The target is a DNA polymerase beta domain protein region from Halobacteria, possibly one domain of a larger protein: MFQAPVRAFVHRVRESVEEADAIEGLVGIVVFGSVARGTADRGSDIDLFVVVDGDRTTARRLVTDVVGDLRGQRFDGDRFDFEPYVESAASAKRAREKLQEVFEEGLTVYGDDQLQSIRKAVFADE

The starting binder is a nanobody, numbered sequentially along its chain: DVQLQASGGGSVQAGGSLRLSCVASQNISYISILGWYRQVPGSQRERVALILGSYIEYAGSVEGRFTISRDNAKNSIYLQMNNLKPEDSAVYYCRAKRGSDYWGQGTQVTVSS

Folding the sequences together gives this model.
């Protein structure tokens, strides 16, 4: 049910990040919430955490545009609501509590080596 | 496939203005990545302006002087070029990306001192 819309989200975000000079790269995308727990139904939002290396404000704008486009699409006849959360690698400390929750329950659908470093940093001193 | 037809180039004195147009063969409302590039003989093609959804980005050399826009109703992309300088002289190409890249044929801009 959720594989196709999540795959589309990942593809569109990667493409957008690759084009914008203000963003060095896409660090990771993690699905969390009811979709990750396996308890989602047709009415559930798809919760997605996006981490970039680069300007967070630009990244939020790009992701908001992607979500707007994807809400207009059907995946096997269904439409989906996406709830994105966007952080930069530099600002990950400010989202530490949220990122701990995301990493504990989430499913990584895109990630590079920097995502693993952030995961370590988020759980460090514990 | 998307076919792009560029126009609006020409010769102008420094300080002048030109507006480039690029007409697409298909509805561009579903295309989120649009741009204008330019190339001087012997150099690599460089990006001048990018539309990425609602996000717009300019090369530093043209920021404040050039404005990219789109008109979905006319399937058109524009580049308004103000306060033109001799170093803006180039062939200008429009670009649309929908999986693959599609390019216009180019339109020559020549700016005299």
């Amino acid at each position: 049910m959720f594989q196709a819309p999540v795959r589309a989200f990942v593809h569109r975000v990667r493409e957008s990040v690759e084009e914008a000079d203000a963003i060095e790269g896409l660090v990771g995308i993690v699905v969390f919430g009811s979709v990750a727990r396996g308890t989602a139904d047709r009415g559930s939002d798809i919760d997605l955490f996006v981490v970039v290396d680069g300007d967070r404000t630009t990244a939020r704008r790009l992701v908001t545009d992607v979500v707007g486009d994807l809400r207009g699409q059907r995946f096997d006849g269904d439409r989906f609501d996406f709830e994105p959360y966007v952080e930069s690698a530099a600002s990950a400390k400010r989202a530490r509590e949220k990122l701990q929750e995301v990493f504990e329950e989430g499913l990584t659908v895109y990630g590079d080596d920097q995502l693993q470093s952030i995961r370590k940093a988020v759980f460090a001193d514990e | 496939d998307v076919q792009l037809q560029a126009s609006g180039g020409g010769s102008v004195q420094a300080g002048g203005s030109l507006r480039l147009s690029c007409v697409a063969s298909q509805n561009i409302s579903y295309i989120s990545i649009l741009g204008w590039y330019r190339q001087v003989p012997g150099s690599q093609r460089e990006r001048v302006a990018l539309i990425l959804g609602s996000y717009i980005e300019y090369a530093g050399s043209v920021e404040g002087r050039f404005t990219i826009s789109r008109d979905n109703a006319k399937n058109s992309i524009y580049l308004q070029m103000n306060n033109l300088k001799p170093e803006d002289s180039a062939v200008y190409y429009c670009r649309a990306k929908r999986g693959s890249d599609y390019w216009g044929q180019g339109t020559q801009v020549t700016v005299s001192s």

The site is largely helical and acidic. Target Glu19 forms salt bridges with the binder's framework Arg47 and CDR3 Arg95 and Lys97, while binder Ile33 and Leu50 rest against it. The binder's CDR2 reaches from target Ser16 and the Ala20–Ala22 loop across to the helix bearing Leu62 and Asp65. All structures and outcomes here are computed, not measured, and real binding may differ.

## Trial 1: Tyr55→Asn and Arg95→Lys

With Tyr55→Asn in CDR2 and Arg95→Lys in CDR3, the nanobody is a poorer predicted binder than the start. The tyrosine lies against target Ala20, Thr58, Arg61 and Leu62, whereas asparagine only grazes Arg61 and Leu62. Lys95 keeps the salt bridge to target Glu19. Lost packing is the likelier cause, though neither mutation is isolated.

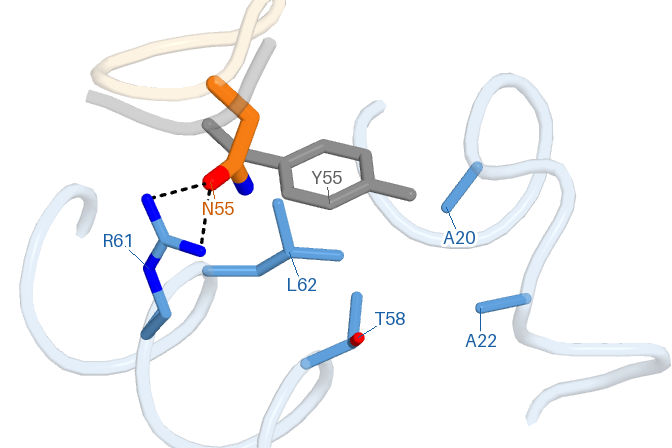
Tyr55→Asn near target Thr58, Arg61 and Leu62, with the old side chain gray, the new one orange and target residues blue. In every panel, a dashed line is a polar contact in that particular model; the text goes by what most predictions agree on, which may be fewer bonds.

## Trial 2: Ser32→Tyr

Ser32→Tyr in CDR1 comes out about level in the prediction. A hydrogen bond to target Arg12 gives way to bonds with Ser16 and the Leu62 backbone, plus contact with Asp65. Binder Lys97 loses its salt bridge to target Glu19, so gains and losses may cancel. The start remains the running best.

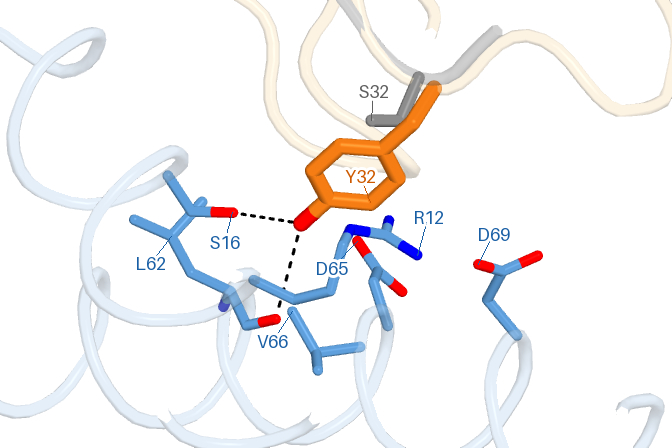
Ser32→Tyr with target Arg12, Ser16, Leu62 and Asp65.

## Trial 3: Ser54→Gln

Ser54→Gln in CDR2 is predicted to bind far more weakly. The serine hydrogen-bonds to target Asp65 through both backbone and side chain, and with glutamine the model cannot place the binder reliably. A longer side chain may not fit this close pairing.

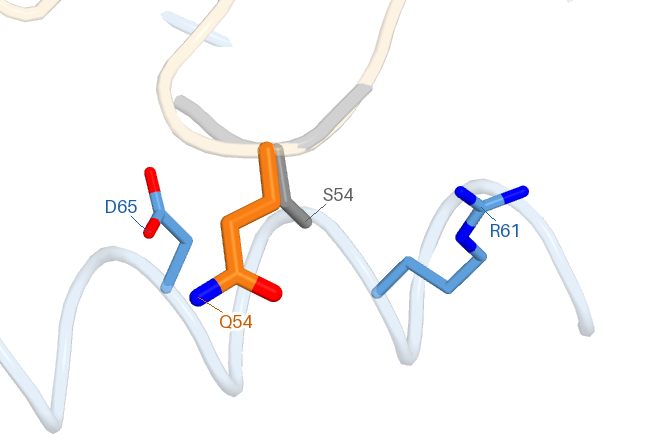
Ser54→Gln with target Arg61 and Asp65.

## Trial 4: Leu50→Arg and Glu57→Asp

The CDR2 pair Leu50→Arg and Glu57→Asp badly underperforms in silico, and no dependable complex emerges. Leu50 originally leans on target Glu19, and Glu57 hydrogen-bonds to the backbone of target Asp21 and Ala22. Arginine might crowd the basic binder residues already around Glu19, or the shorter aspartate might fall short of the loop.

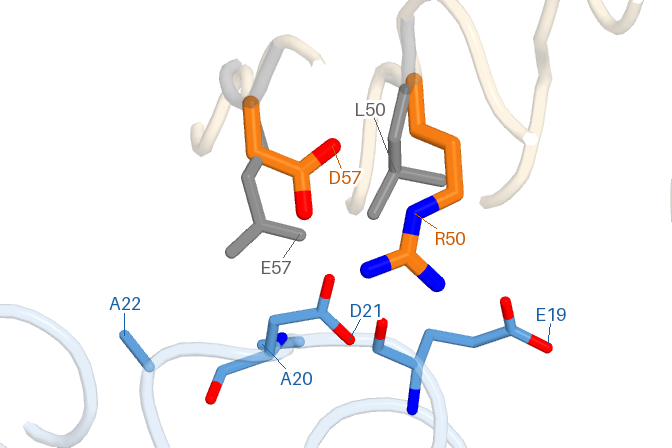
Leu50→Arg and Glu57→Asp laid onto the earlier design's pose, near target Glu19 to Ala22.

## Trial 5: Leu52→Ile

Leu52→Ile in CDR2 is predicted to boost binding and becomes the running best. Isoleucine keeps leucine's contacts with target Ser16 and Leu62 and adds Glu19 and Ala20. Binder Gly99 also gains a backbone hydrogen bond to target Glu15. Branching closer to the backbone seems to fill the space between the helices better, with no loss of hydrophobicity.

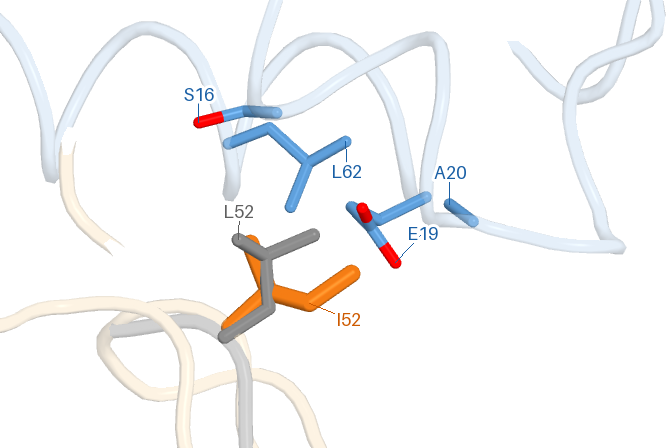
Leu52→Ile among target Ser16, Glu19, Ala20 and Leu62.

## Trial 6: Tyr55→Arg

Tyr55→Arg comes out far behind the Ile52 design in the prediction, with its placement uncertain. The ring it replaces covers target Thr58, Arg61 and Leu62. A positive charge probably suits neither the hydrophobic Leu62 nor the like-charged Arg61.

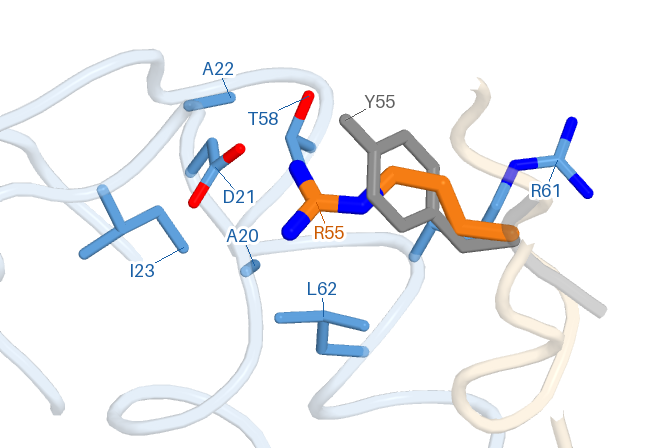
Tyr55→Arg laid onto the earlier design's pose, near target Thr58, Arg61 and Leu62.

## Trial 7: Ile52→Asn

Ile52→Asn makes a much poorer predicted binder. Asparagine still touches target Ser16 and Leu62, and even hydrogen-bonds to the Ser16 backbone, but lets go of Glu19 and Ala20. The new bond apparently cannot repay the cost of putting a polar amide where a hydrophobic group fits.

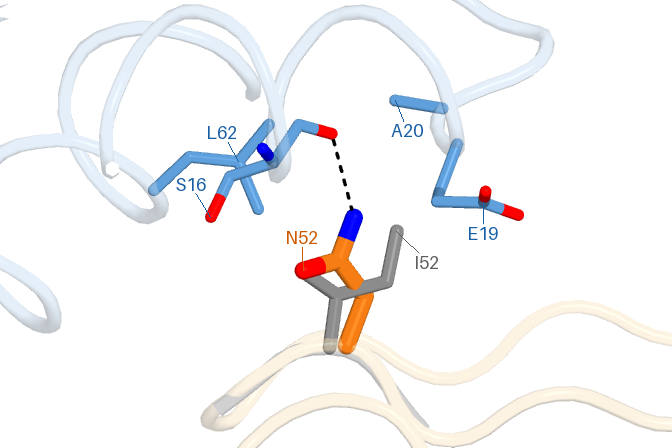
Ile52→Asn among target Ser16, Glu19, Ala20 and Leu62.

## Trial 8: Ser54→Gly and Arg95→Gln

Together, Ser54→Gly and Arg95→Gln are predicted to diminish binding sharply, leaving no trustworthy pose. Glycine removes the hydroxyl that bonds to target Asp65, and glutamine removes a charge paired with target Glu19. Weakening both helices' anchors at once may be the cause, but the share of each is unknown.

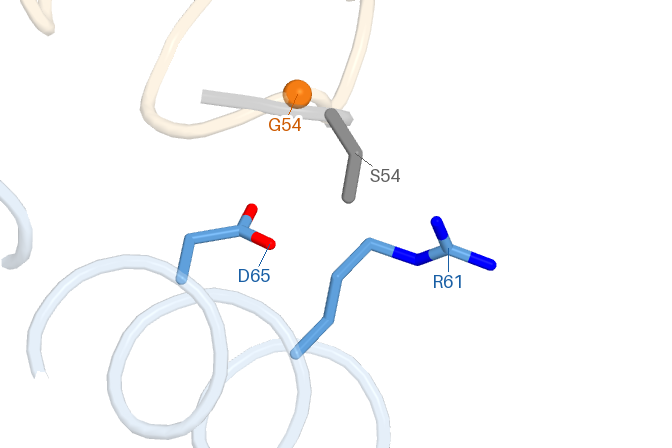
Ser54→Gly laid onto the earlier design's pose, beside target Arg61 and Asp65.

## Trial 9: Ser54→Gln

Ser54→Gln, now on the Ile52 background, again underperforms heavily in silico. This time the contacts are readable: the backbone bond to target Asp65 survives, but the side chain merely rests against the aspartate. Binder Tyr55 also slips off target Arg61. Being polar seems insufficient here without serine's short reach.

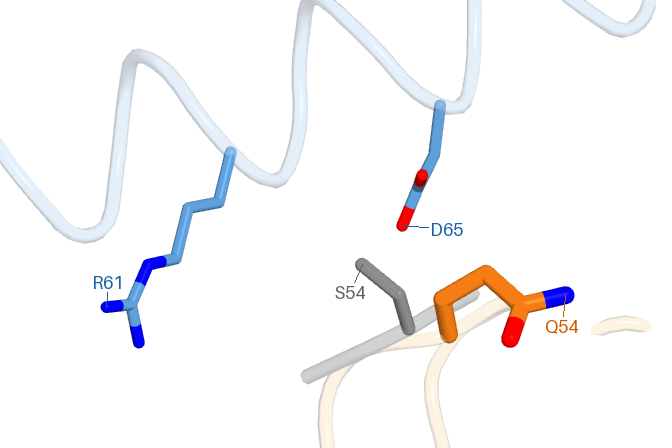
Ser54→Gln on the Ile52 design, with target Arg61 and Asp65.

## Trial 10: Ser54→Gly

Ser54→Gly alone is predicted to bind more weakly than the running best. Hydrogen bonding to target Asp65 fades to a faint contact, and binder Tyr55 again leaves target Arg61. The drop is milder than in trial 8, suggesting that losing Arg95 added to the damage there.

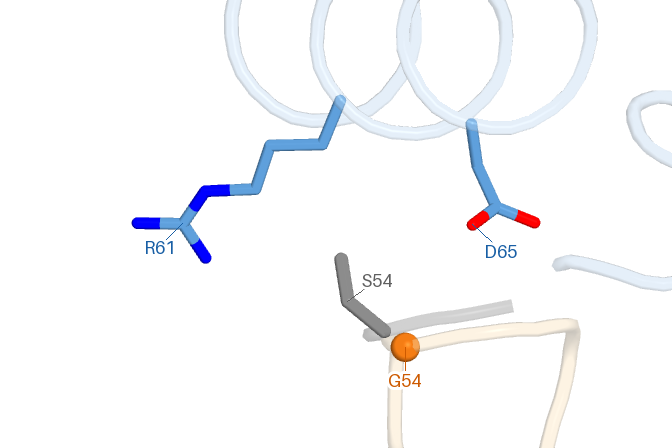
Ser54→Gly with target Arg61 and Asp65.

## Trial 11: Ser54→Pro

Ser54→Pro falls far behind in the prediction and yields no credible binding arrangement. Proline has neither a hydroxyl nor a backbone NH to offer target Asp65, and its rigid ring may also distort the CDR2 turn.

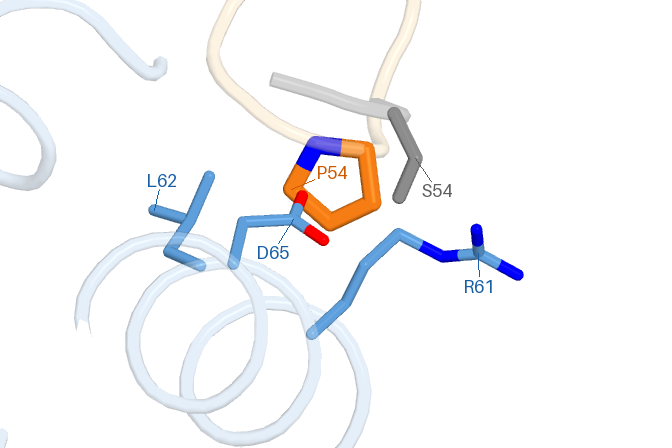
Ser54→Pro laid onto the earlier design's pose, near target Arg61, Leu62 and Asp65.

## Trial 12: Ile33→Lys

Ile33→Lys in CDR1 gives a far poorer predicted binder, whose position on the target is unresolved. Isoleucine sits against target Glu15 and Glu19, so lysine might look complementary. The result suggests that compact nonpolar packing matters more here than another charge near the binder's Arg95 and Lys97.

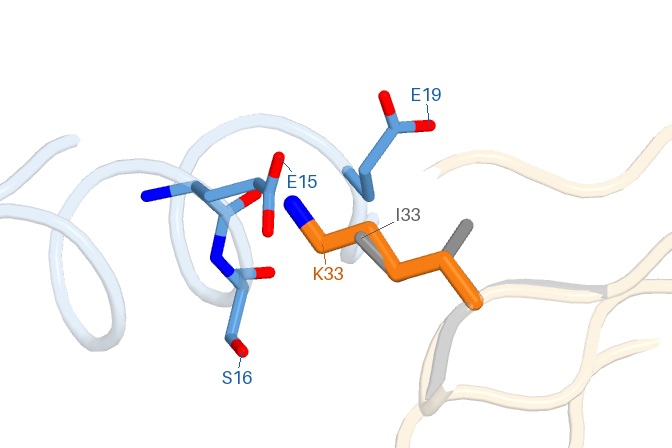
Ile33→Lys laid onto the earlier design's pose, near target Glu15, Ser16 and Glu19.

## Trial 13: Tyr55→Leu and Lys97→Arg

Tyr55→Leu with Lys97→Arg outperforms the running best in silico, and both mutations carry forward. Leucine gives up target Thr58 and Arg61 but retains the hydrophobic contact with Leu62. Where lysine pairs only with target Glu19, arginine's broad guanidinium group forms salt bridges with Glu15, Glu18 and Glu19. That wider network is a plausible source of the gain, although neither mutation is tested alone.

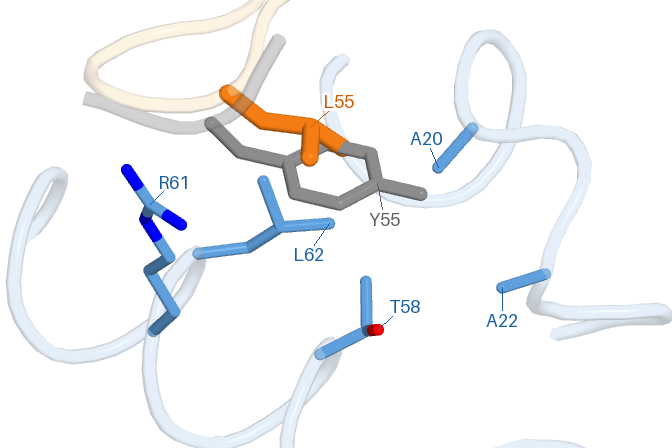
Tyr55→Leu near target Thr58, Arg61 and Leu62.

## Trial 14: Ser32→Tyr

On the design carrying Ile52, Leu55 and Arg97, Ser32→Tyr is predicted to diminish binding. The hydrogen bond to target Arg12 is traded for packing against Arg12 and Val66. The ring makes none of the hydrogen bonds it found in trial 2, which may explain why a once neutral mutation now carries a cost.

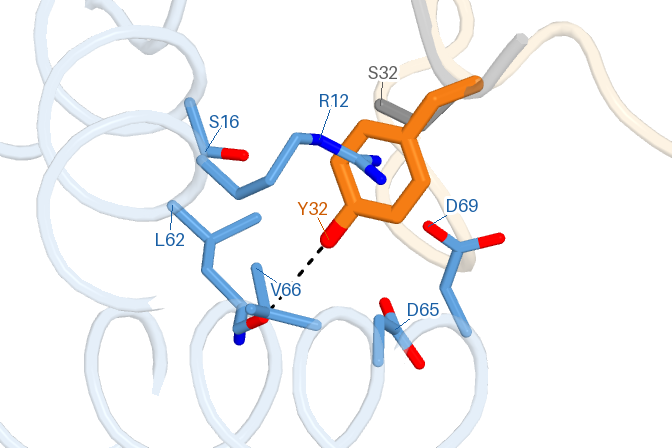
Ser32→Tyr with target Arg12, Leu62 and Val66.

## Trial 15: Gly53→Asp and Arg98→His

Gly53→Asp in CDR2 with Arg98→His in CDR3 is predicted to bind much more weakly, and the model settles on no reliable complex. The original residues only brush the target, Gly53 at Asp65 and Arg98 at Glu15, so lost contacts explain little. Repulsion between the new aspartate and target Asp65 is possible, but the histidine may contribute too.

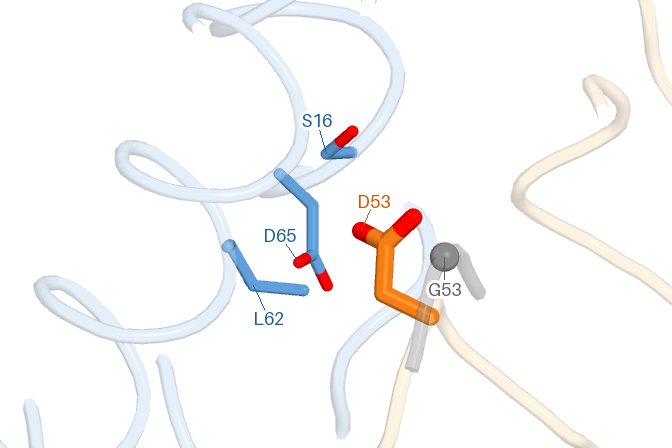
Gly53→Asp near target Ser16, Leu62 and Asp65.

## Trial 16: Gly53→Tyr

Gly53→Tyr comes out ahead in the prediction and is the new running best. Where glycine hardly reaches target Asp65, the ring lies along Asp65, Val66 and Asp69 and hydrogen-bonds to Asp69. Binder Arg98 gains a salt bridge to that same aspartate, though it also nears the like-charged target Arg12, and binder Ser32 loses its bond to Arg12. Covering unused helix surface appears to outweigh these costs.

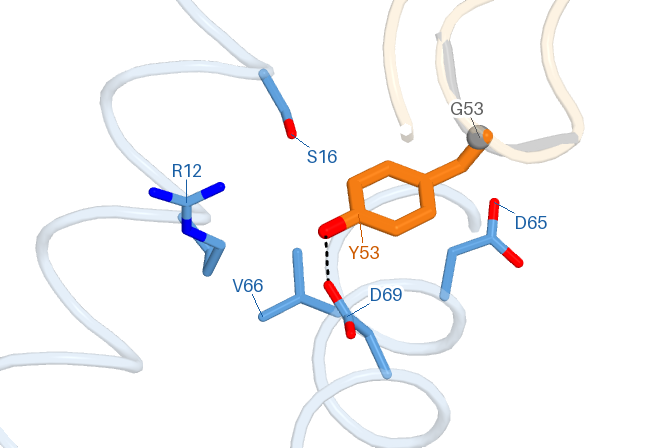
Gly53→Tyr with target Asp65, Val66 and Asp69.

## Trial 17: Ile33→His and Tyr53→Arg

Combining Ile33→His and Tyr53→Arg produces a far poorer predicted binder with no convincing pose. Histidine replaces the aliphatic group against target Glu15 and Glu19, and arginine replaces the ring along target Asp65, Val66 and Asp69. The nearby acids do not rescue the pair, and either loss of packing could be responsible.

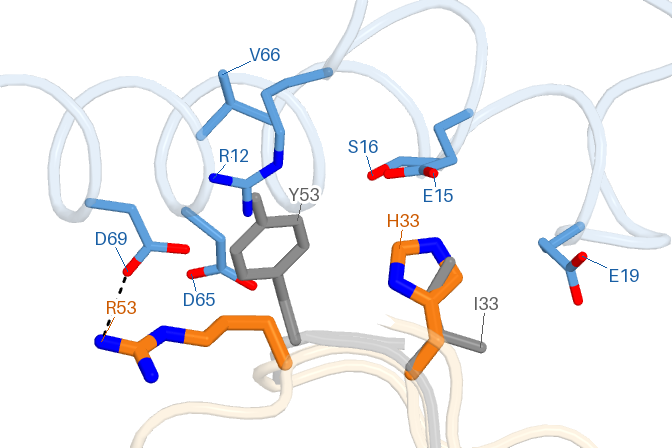
Ile33→His and Tyr53→Arg with target Glu15, Glu19, Asp65, Val66 and Asp69.

## Trial 18: Leu55→Ser

Leu55→Ser underperforms the Tyr53 design in silico. Leucine's contact with target Leu62 dwindles to a light touch on Arg61 and Leu62. Together with the asparagine and arginine variants, this suggests that position 55 needs a sizeable hydrophobic group.

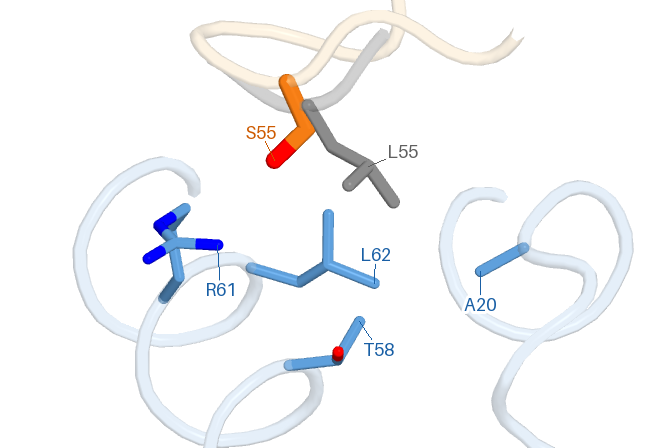
Leu55→Ser near target Thr58, Arg61 and Leu62.

## Trial 19: Arg98→Asp

Arg98→Asp is predicted to bind more weakly and is not kept. The charge reversal removes a like-charge encounter with target Arg12, but also the packing against it and the salt bridge to Asp69. The aspartate only skims target Glu15, and binder Tyr53 loses its hydrogen bond to Asp69. Holding Asp69 seems worth more than relieving the repulsion.

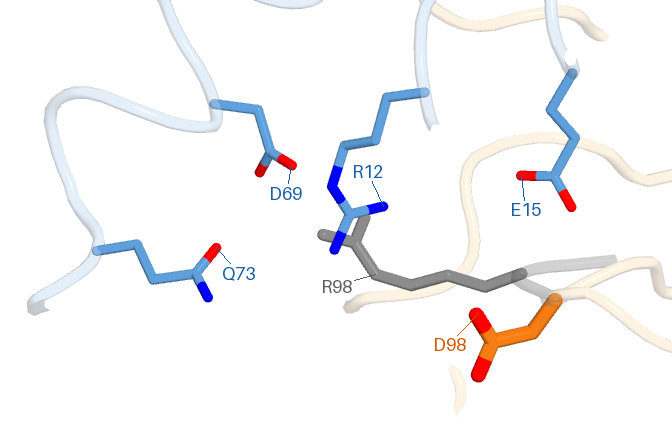
Arg98→Asp with target Arg12, Glu15 and Asp69.

## The resulting design

The overall best is the design from trial 16: DVQLQASGGGSVQAGGSLRLSCVASQNISYISILGWYRQVPGSQRERVALIIYSLIEYAGSVEGRFTISRDNAKNSIYLQMNNLKPEDSAVYYCRARRGSDYWGQGTQVTVSS

It carries Leu52→Ile, Gly53→Tyr, Tyr55→Leu and Lys97→Arg. It far outperforms the start in silico, and its interface is predicted with confidence.

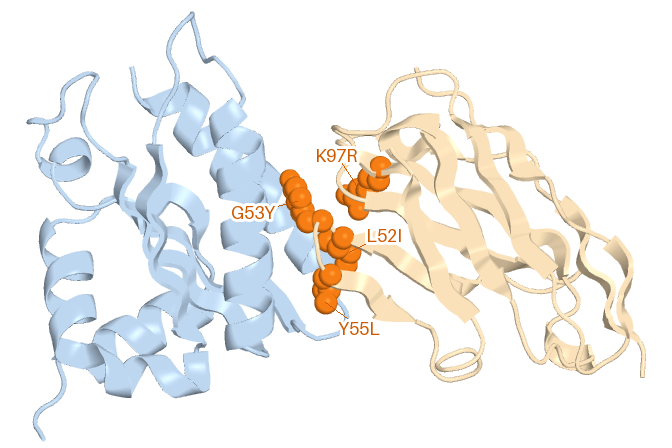
The whole final complex, with the target pale blue, the binder pale orange and the side chains that differ from the start as orange spheres.

## What this target wants

The predictions favor positive charge around target Glu15, Glu18 and Glu19, supplied by binder Arg47, Arg95 and Arg97, with nonpolar Ile33 and Leu50 alongside. Arg47 is never varied, and positions 50, 95 and 97 change only in pairs, so their individual roles are less certain.

In CDR2, the predictions favor isoleucine at 52 between the helices, tyrosine at 53 along target Asp65, Val66 and Asp69, serine at 54 to hydrogen-bond with Asp65, and a hydrophobic side chain at 55 against Leu62. Binder Glu57 holds the backbone of target Asp21, while binder Arg98 pairs with target Asp69.

They disfavor asparagine at 52, small polar or positive side chains at 55, glutamine, glycine or proline at 54, and aspartate at 98. Tyrosine at 32 brings no gain. Although the site is acidic, every variant that puts lysine or arginine in place of a packing residue fares much worse in the prediction, so positive charge looks best placed where it can reach the acids while leaving that packing intact.